The target was a DUF3630 domain-containing protein from the Rhizobium/Agrobacterium group.

Target sequence: MTFSISKHDGRTHSLEFDETELPALREFLHSHFKEIDIQEHVIHDDVVIAGTRLLFYYEWDPCLISMDEEGGHLLDFIFTRLSAGET

Starting antibody Fv, with heavy (HC) and light (LC) chains each numbered sequentially: VH: QVQLVQSGAEVKKPGSSVKVSCKASGGSFSDGSISWVRQAPGQGLEWMGGIIPVVGLTNYAQKFQGRVTITADESTSTAYMELSSLRSEDTAVYYCARPHSVIFPHAGFGIWGQGTMVTVSS VL: DIQMTQSPSTLSASVGDRVTITCRASQSERKPLAWYQQKPGKAPKLLIYKDSNLLSGVPSRFSGSGSGTEFTLTISSLQPDDFATYYCQQKVNFRFTFGGGTKVEIK

Computed backbone of the complex, before any changes:
């Protein structure tokens, strides 16, 4: 499993992963969160998970990028659960 | 077509700072990242850092951490790179670059500015 | 930051030769790699992304391959337009690293 997290400041964290991990990430998110809303754009998607806004940025590597402190905490939680082997 | 147009050549003294601009046209400025890459005469390419304007996320190469500041102004569709405490070895052509907007993922730097020569001499 | 080692640093070849350029990453993790061509006084030009995908308009004599920590760029039959410097590039954790470059010169 090749997830990594970077903490750039108090609001902006990024969860990076290989594109082959995308199905597992989607499955994890849908199994742990009831409401997921996606607004597609050309180079990124706006993703709302349980009222928390993230960017799904895929210009280079796929990654989720937080836009506020709540998003940062959410990405930290997701990384921690994925690193513990949960699906 | 997205184009990146950079500010003109500059001659600087050691210890000063330089700020190079990179204006994007022909596409959405916020849709992708902008990186800065330099090349000293006769030398290879060096990635300095980059910015994702939509969130303001910046990352810098370790070599330039503390001396480089990259910013973006969405209202003018312009990114900036400022390098401080200039030394003679900072003499180089400075490029801005961004991924090609139609190739996903792992697009590489498909769109480049024309380059800005910065000469540091006493 | 990942260290990228590119070899050879200079290569002398004739038109029609098969040319192979190698790039090695300092880490064994699989990460996608790009190849660029640069001619003097010009910005680099993207040739290949994600190891082996040719950008639209790049001649089919160019090919890329690789896995693990080793990647190659191959020019199957060198043409006069191909005398240039070639660079590899990888991204890890929003940080990019270029190889040192390979100058392909006329023999």
């Amino acid at each position: 499993m090749t997830f990594s997290i970077s903490k750039h400041d108090g609001r902006t964290h990024s969860l990076e992963f290989d594109e082959t991990e995308l199905p597992a990430l989607r499955e994890f998110l849908h199994s742990h969160f009831k409401e997921i809303d996606i607004q597609e754009h050309v180079i990124h998607d706006d993703v709302v998970i349980a009222g928390t806004r993230l960017l799904f940025y895929y210009e280079w590597d796929p990654c989720l990028i937080s836009m506020d402190e709540e998003g940062g905490h959410l990405l930290d939680f997701i990384f921690t659960r994925l690193s513990a082997g949960e699906t | 077509q997205v184009q990146l147009v950079q500010s003109g050549a500059e001659v600087k003294k050691p210890g000063s700072s330089v700020k190079v601009s990179c204006k994007a046209s022909g596409g959405s400025f916020s849709d992708g990242s902008i990186s800065w890459v330099r090349q000293a005469p006769g030398q290879g390419l060096e990635w300095m850092g980059g910015i994702i304007p939509v969130v303001g996320l910046t990352n810098y190469a370790q070599k330039f951490q503390g001396r480089v500041t990259i910013t973006a102004d969405e209202s003018t569709s312009t990114a900036y790179m400022e390098l401080s405490s200039l030394r003679s070895e900072d003499t180089a052509v400075y490029y801005c670059a961004r991924p090609h907007s139609v190739i996903f993922p792992h697009a590489g730097f498909g769109i480049w500015g024309q380059g800005t020569m910065v000469t540091v001499s006493s | 930051d990942i260290q990228m080692t590119q070899s050879p640093s200079t290569l002398s070849a004739s038109v029609g030769d098969r040319v192979t350029i190698t790039c090695r990453a300092s880490q064994s993790e699989r990460k996608p790699l790009a190849w660029y061509q640069q001619k003097p006084g010009k910005a680099p030009k993207l040739l290949i992304y994600k190891d082996s995908n040719l950008l639209s308009g790049v001649p089919s004599r160019f090919s890329g391959s690789g896995s693990g920590t080793e990647f190659t760029l191959t020019i199957s039959s060198l043409q006069p337009d191909d005398f240039a410097t070639y660079y590899c590039q990888q991204k890890v954790n929003f940080r990019f690293t270029f190889g040192g470059g390979t100058k392909v010169e006329i023999k």

Every structure and binding effect described here was predicted by computation, not measured.

The first mutant was HC D31Q+S33N+I52V+V55G. On the target (whose residues carry no chain prefix), HC D31 touched I43, HC S33 hydrogen-bonded to Y57 and E59, HC I52 met Y57, and HC V55 met L55 and M67. The modelled interaction got weaker, and the binder could not be placed reliably. Lost hydrophobic bulk may have contributed. The starting design remained the running best.

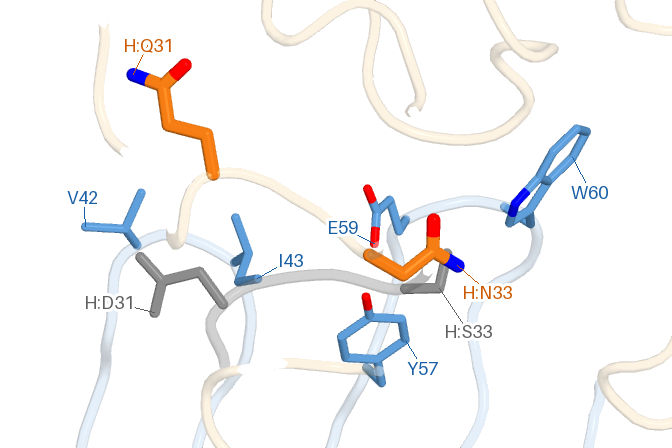
HC S33N and D31Q near target I43, Y57 and E59, with old side chains gray, new ones orange and target residues blue. Only one of the repeated predictions is pictured each time, with dashes for its possible hydrogen bonds; the text counts only contacts that most of the models share.

HC H106P replaced a CDR-H3 histidine that only grazed E19, E59 and W60. The modelled interface improved, making this the running best. The proline lay against I43 and Y58 and formed a backbone hydrogen bond with W60, although HC F104 left V42 and I43 and HC A107 lost its bond to E59. Proline restricts the backbone and may have favored a better-fitting loop shape.

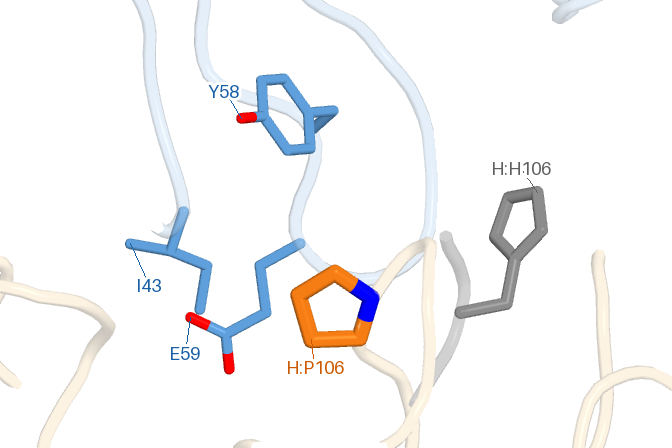
HC H106P with target I43, Y58 and E59, the old binder overlaid on the new pose.

HC P105F + LC P32Y+K91R enlarged three residues. HC P105 brushed Y58, LC P32 met W60 and D61, and LC K91 rested on W60. A large loss was predicted, with no dependable pose. Crowding was a possible cause.

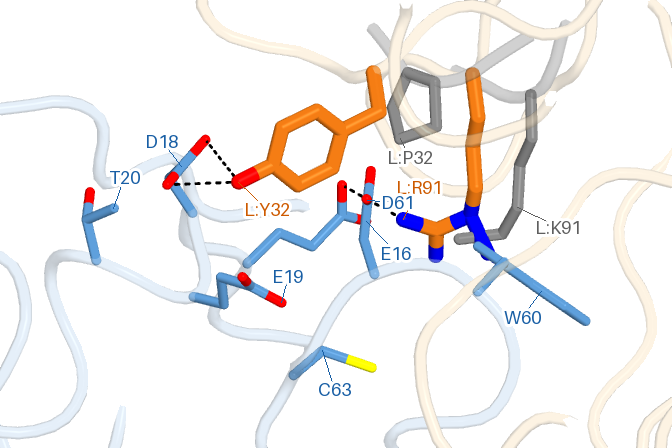
LC K91R and P32Y near target E16, W60 and D61.

LC K91R was then tested alone, changing the CDR-L3 lysine beside W60. The modelled interaction weakened and the pose became uncertain. Since the charge was preserved, shape probably mattered: arginine ends in a broad, flat group where lysine is slender.

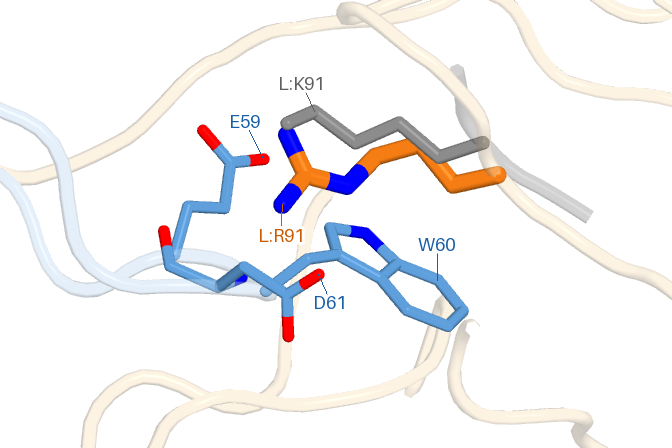
LC K91R beside target E59, W60 and D61.

HC P105F was also tested alone, at the proline that skimmed Y58. The modelled interface deteriorated sharply, leaving no reliable placement. With its neighbors unchanged, the loop may have needed proline's constraint or lacked room for the ring.

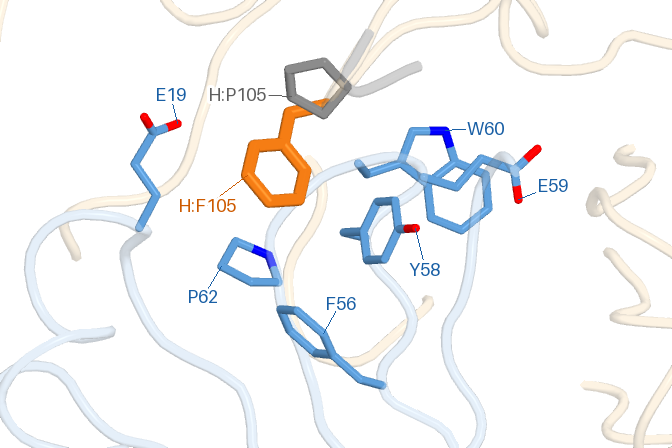
HC P105F near target E19, Y58 and P62.

In HC S33M + LC P32L+K91R+F96Y, the serine had hydrogen-bonded to Y57 and E59, all three LC residues had touched W60, and LC P32 had also met D61. The result was a predicted loss and an unresolved pose. LC K91R was already unfavorable alone, and methionine could not supply serine's hydroxyl.

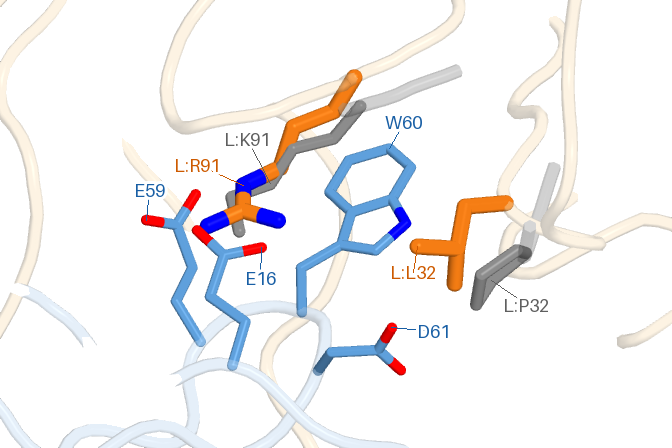
LC K91R and P32L around target W60 and D61.

HC L57G+P99I+F104D + LC A34P altered the contacts of HC L57 with H8 and T12, HC P99 with E59, HC F104 with Y58, and LC A34 with W60. The modelled interaction became much weaker, without a trustworthy pose. Stripping hydrophobic side chains and adding negative charge near an acidic surface were both plausible causes.

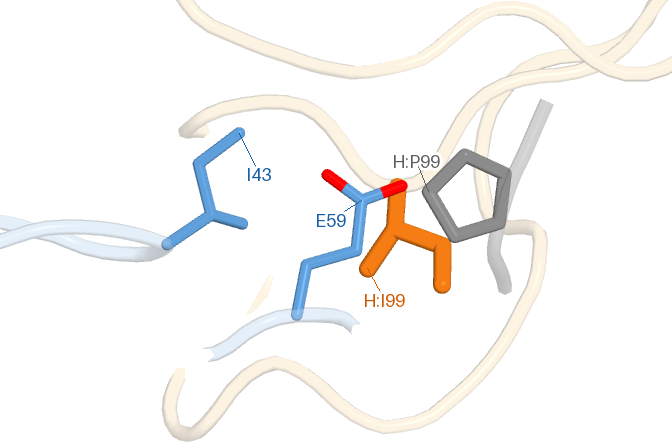
HC P99I beside target I43 and E59.

Next came HC P105G + LC F94E+F96M. HC P105 lightly touched Y58, LC F94 lay across H8, S14, E16, C63 and I65, and LC F96 met W60. The predicted loss was large, and no pose was convincing. Glutamate may have been a poor substitute for a ring covering a partly hydrophobic patch beside acidic E16.

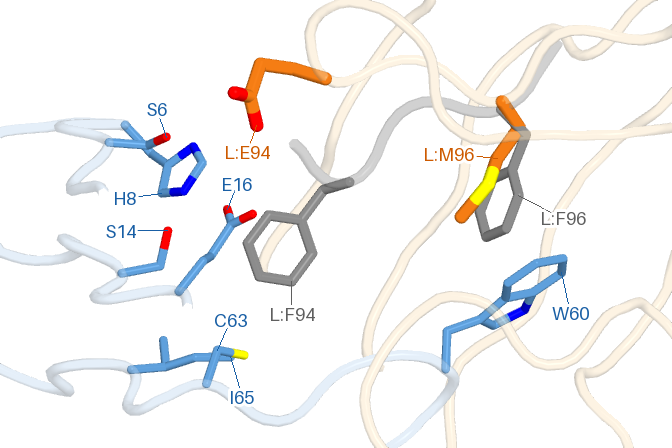
LC F94E and F96M near target S14, E16, W60 and I65, the mutant overlaid on the earlier pose.

HC G32Y+S33D + LC N93R replaced a glycine grazing I43, Y57 and E59, the serine bonded to Y57 and E59, and an asparagine brushing S4 and E16. The modelled interface deteriorated and could not be placed with confidence. Aspartate might have repelled E59, but its effect was not isolated.

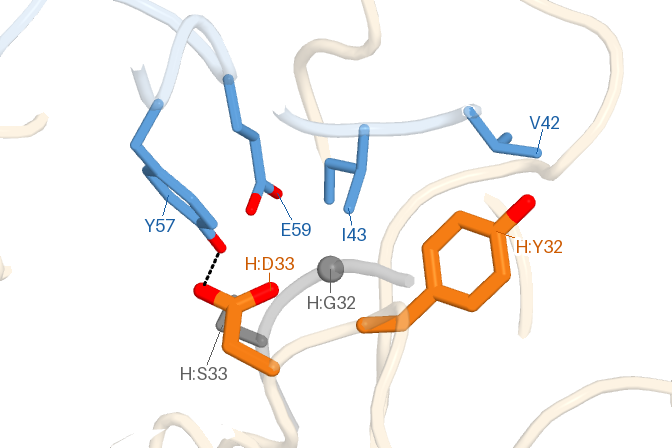
HC S33D and G32Y near target I43, Y57 and E59.

In HC L57F+V102G+F104R+P105F, HC L57 had touched H8 and T12, HC V102 had no stable partner, HC F104 had rested on Y58, and HC P105 had skimmed it. The modelled interaction got much stronger, and this mutant became the running best. HC R104 formed a salt bridge with D45 and hydrogen bonds to the backbone of H41 and V42, keeping the Y58 contact despite the like charge of nearby R26. HC F105 lay against E19, Y58 and P62, HC F57 retained H8 and T12, and HC G102 brushed V42. HC D31 also gained bonds to the backbone of V42, I43 and H44.

HC P105F had been harmful alone, so its effect evidently depended on context. The new glycine and arginine may have let the loop accommodate the ring, though no single replacement could be credited.

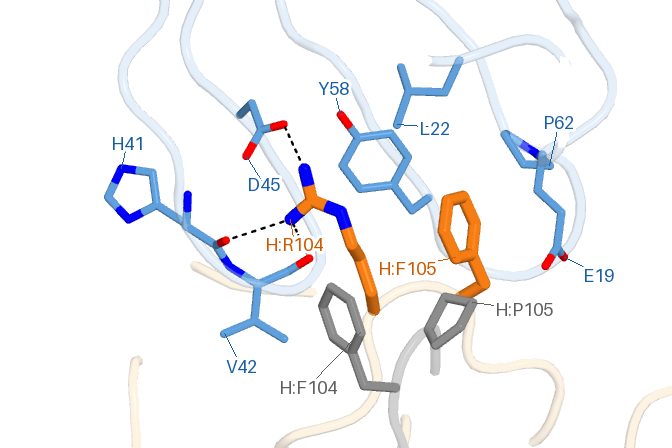
HC F104R and P105F among target E19, H41, V42, D45, Y58 and P62.

HC S33Y+F57N+R104Y changed the serine bonded to Y57 and E59, the ring on H8 and T12, and the arginine engaging H41, V42, D45 and Y58. A large predicted loss followed, with no credible pose. Tyrosine could not reproduce the D45 salt bridge, and at HC 33 it was possibly too bulky.

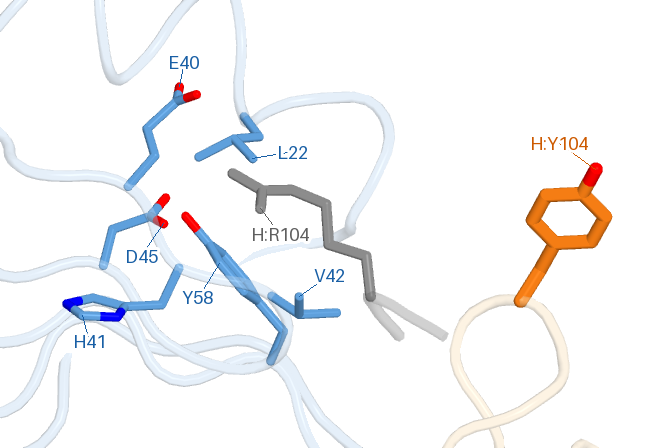
HC R104Y near target H41, V42, D45 and Y58, the mutant overlaid on the earlier pose.

HC D31E+G32Y + LC F96I was next. HC D31 hydrogen-bonded along V42, I43 and H44, HC G32 grazed I43, Y57 and E59, and LC F96 touched W60. This gave a predicted gain and a new running best. HC E31 lay against I43 and H44 and bonded through its backbone to Y57, while HC Y32 covered I43. LC I96 had no lasting target contact. Elsewhere, HC A107 regained its backbone bond with E59, and LC K91 formed a salt bridge to that residue. These additions may have outweighed the lost contacts, including the aspartate's hydrogen bonds.

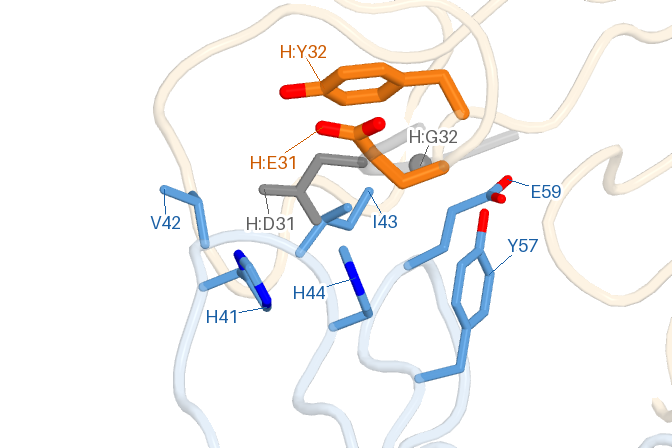
HC D31E and G32Y beside target V42, I43, H44 and Y57.

HC S33P+V54P+A107W involved the serine bonded to Y57 and E59, a valine on L55, and the alanine that bonded to E59 and touched W60. The modelled interface deteriorated greatly. HC P33 touched only I43, HC P54 just brushed Y57 and M67, and HC W107 met E59 and W60 without the backbone bond. Proline has neither a hydroxyl nor a backbone NH, so lost hydrogen bonding was a likely cause.

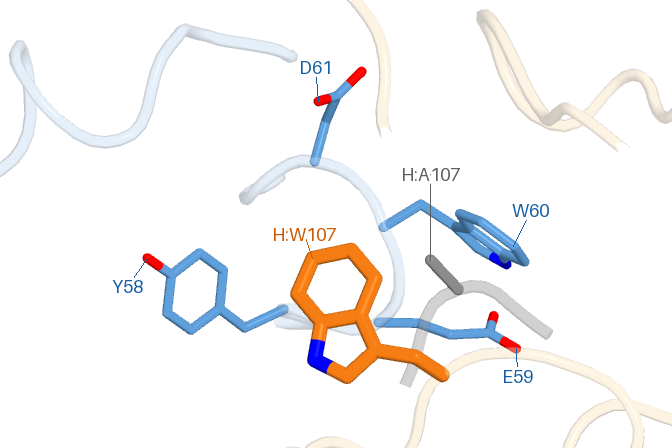
HC A107W near target Y58, E59, W60 and D61.

HC R104A+P106L + LC L33S replaced the arginine held by H41, V42, D45 and Y58, the proline on I43 and E59, and a leucine grazing W60. The modelled interaction was far weaker. HC A104 retained only Y58, HC L106 made a backbone bond with E59 but left I43, and LC S33 had no stable partner. Losing the arginine's polar network probably contributed.

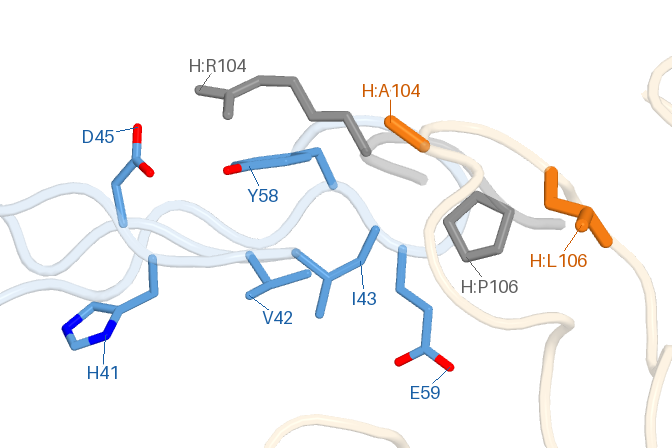
HC R104A and P106L near target V42, I43, D45, Y58 and E59.

In HC Y32F+V55T + LC P32G, the tyrosine had touched I43, the valine I65 and M67, and the proline W60. The prediction was a large loss. HC F32 kept I43, but HC T55 held only M67 and LC G32 left W60. A more polar threonine and a glycine with no side chain probably covered these nonpolar surfaces less well.

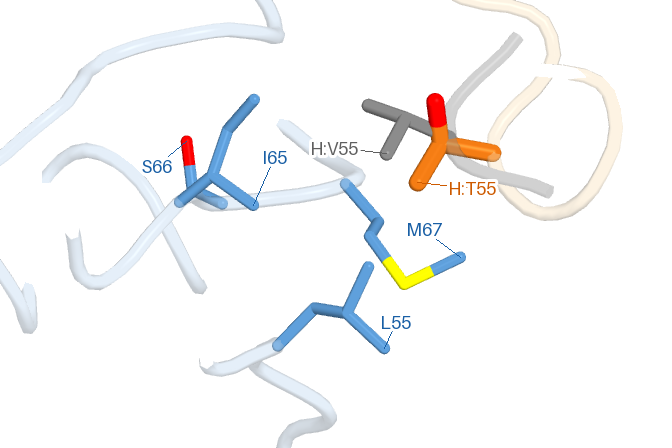
HC V55T among target L55, I65 and M67.

HC V55I+F57L + LC K91I changed the valine on I65 and M67, the ring on H8 and T12, and the lysine that paired with E59 and rested on W60. The modelled interaction weakened greatly. HC I55 added L55, but HC L57 lost T12, and LC I91 kept W60 without the salt bridge. Extra hydrophobic contact apparently could not offset these losses.

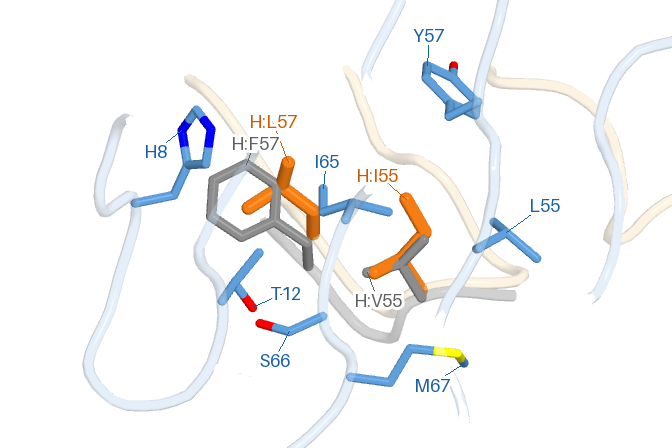
HC V55I and F57L near target H8, T12, L55, I65 and M67.

HC G56D+P99H + LC K50R replaced a glycine grazing R11, a proline against E59, and a lysine paired with E19. The modelled interface deteriorated. HC D56 still only brushed R11, LC R50 kept the salt bridge, and HC H99 added hydrogen bonds to E59 and W60, while LC K91 lost its E59 salt bridge. The histidine may have competed for E59, but the contacts did not clearly explain the outcome.

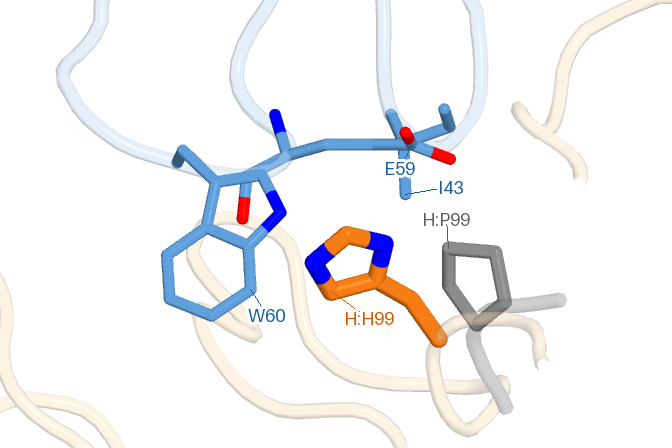
HC P99H beside target I43, E59 and W60.

The best design overall carried HC D31E+G32Y+L57F+V102G+F104R+P105F+H106P + LC F96I. Its modelled interaction was much stronger than that of the starting design, and its interface was predicted with confidence.

Final sequence: VH: QVQLVQSGAEVKKPGSSVKVSCKASGGSFSEYSISWVRQAPGQGLEWMGGIIPVVGFTNYAQKFQGRVTITADESTSTAYMELSSLRSEDTAVYYCARPHSGIRFPAGFGIWGQGTMVTVSS VL: DIQMTQSPSTLSASVGDRVTITCRASQSERKPLAWYQQKPGKAPKLLIYKDSNLLSGVPSRFSGSGSGTEFTLTISSLQPDDFATYYCQQKVNFRITFGGGTKVEIK

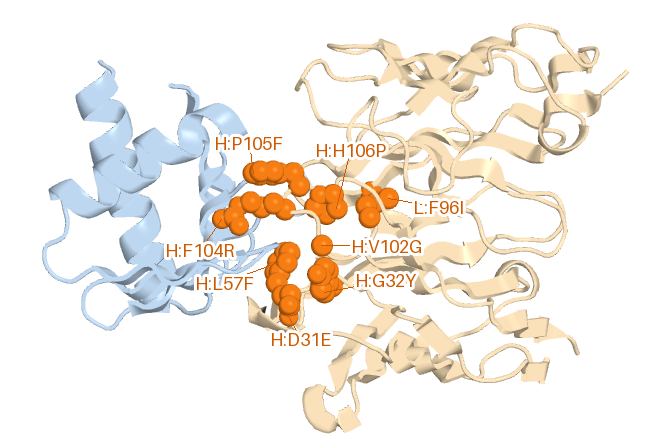
The final complex, with the target pale blue, the binder pale orange and side chains that differ from the start as orange spheres.

The predictions favored a binder built around target Y57, Y58, E59 and W60. In CDR-H3, they favored arginine at HC 104 to reach D45 and the H41 and V42 backbone, proline at HC 106 against I43, and an aromatic ring at HC 105, seen to work only alongside the other replacements. Small HC S33 and HC A107 supplied hydrogen bonds to E59, while lysines at LC 31, 50 and 91 paired with D61, E19 and E59. Nonpolar side chains covered the flanks: HC Y32 on I43, HC V54 and V55 on L55, I65 and M67, HC F57 on H8 and T12, LC P32 on W60, and LC F94 on H8, S14 and I65.

The predictions disfavored arginine at LC 91 and mutants that replaced HC S33, removed HC R104, or introduced acidic residues beside the target's acidic ones. Most of this evidence came from combined replacements, so it applied more firmly to combinations than to single positions.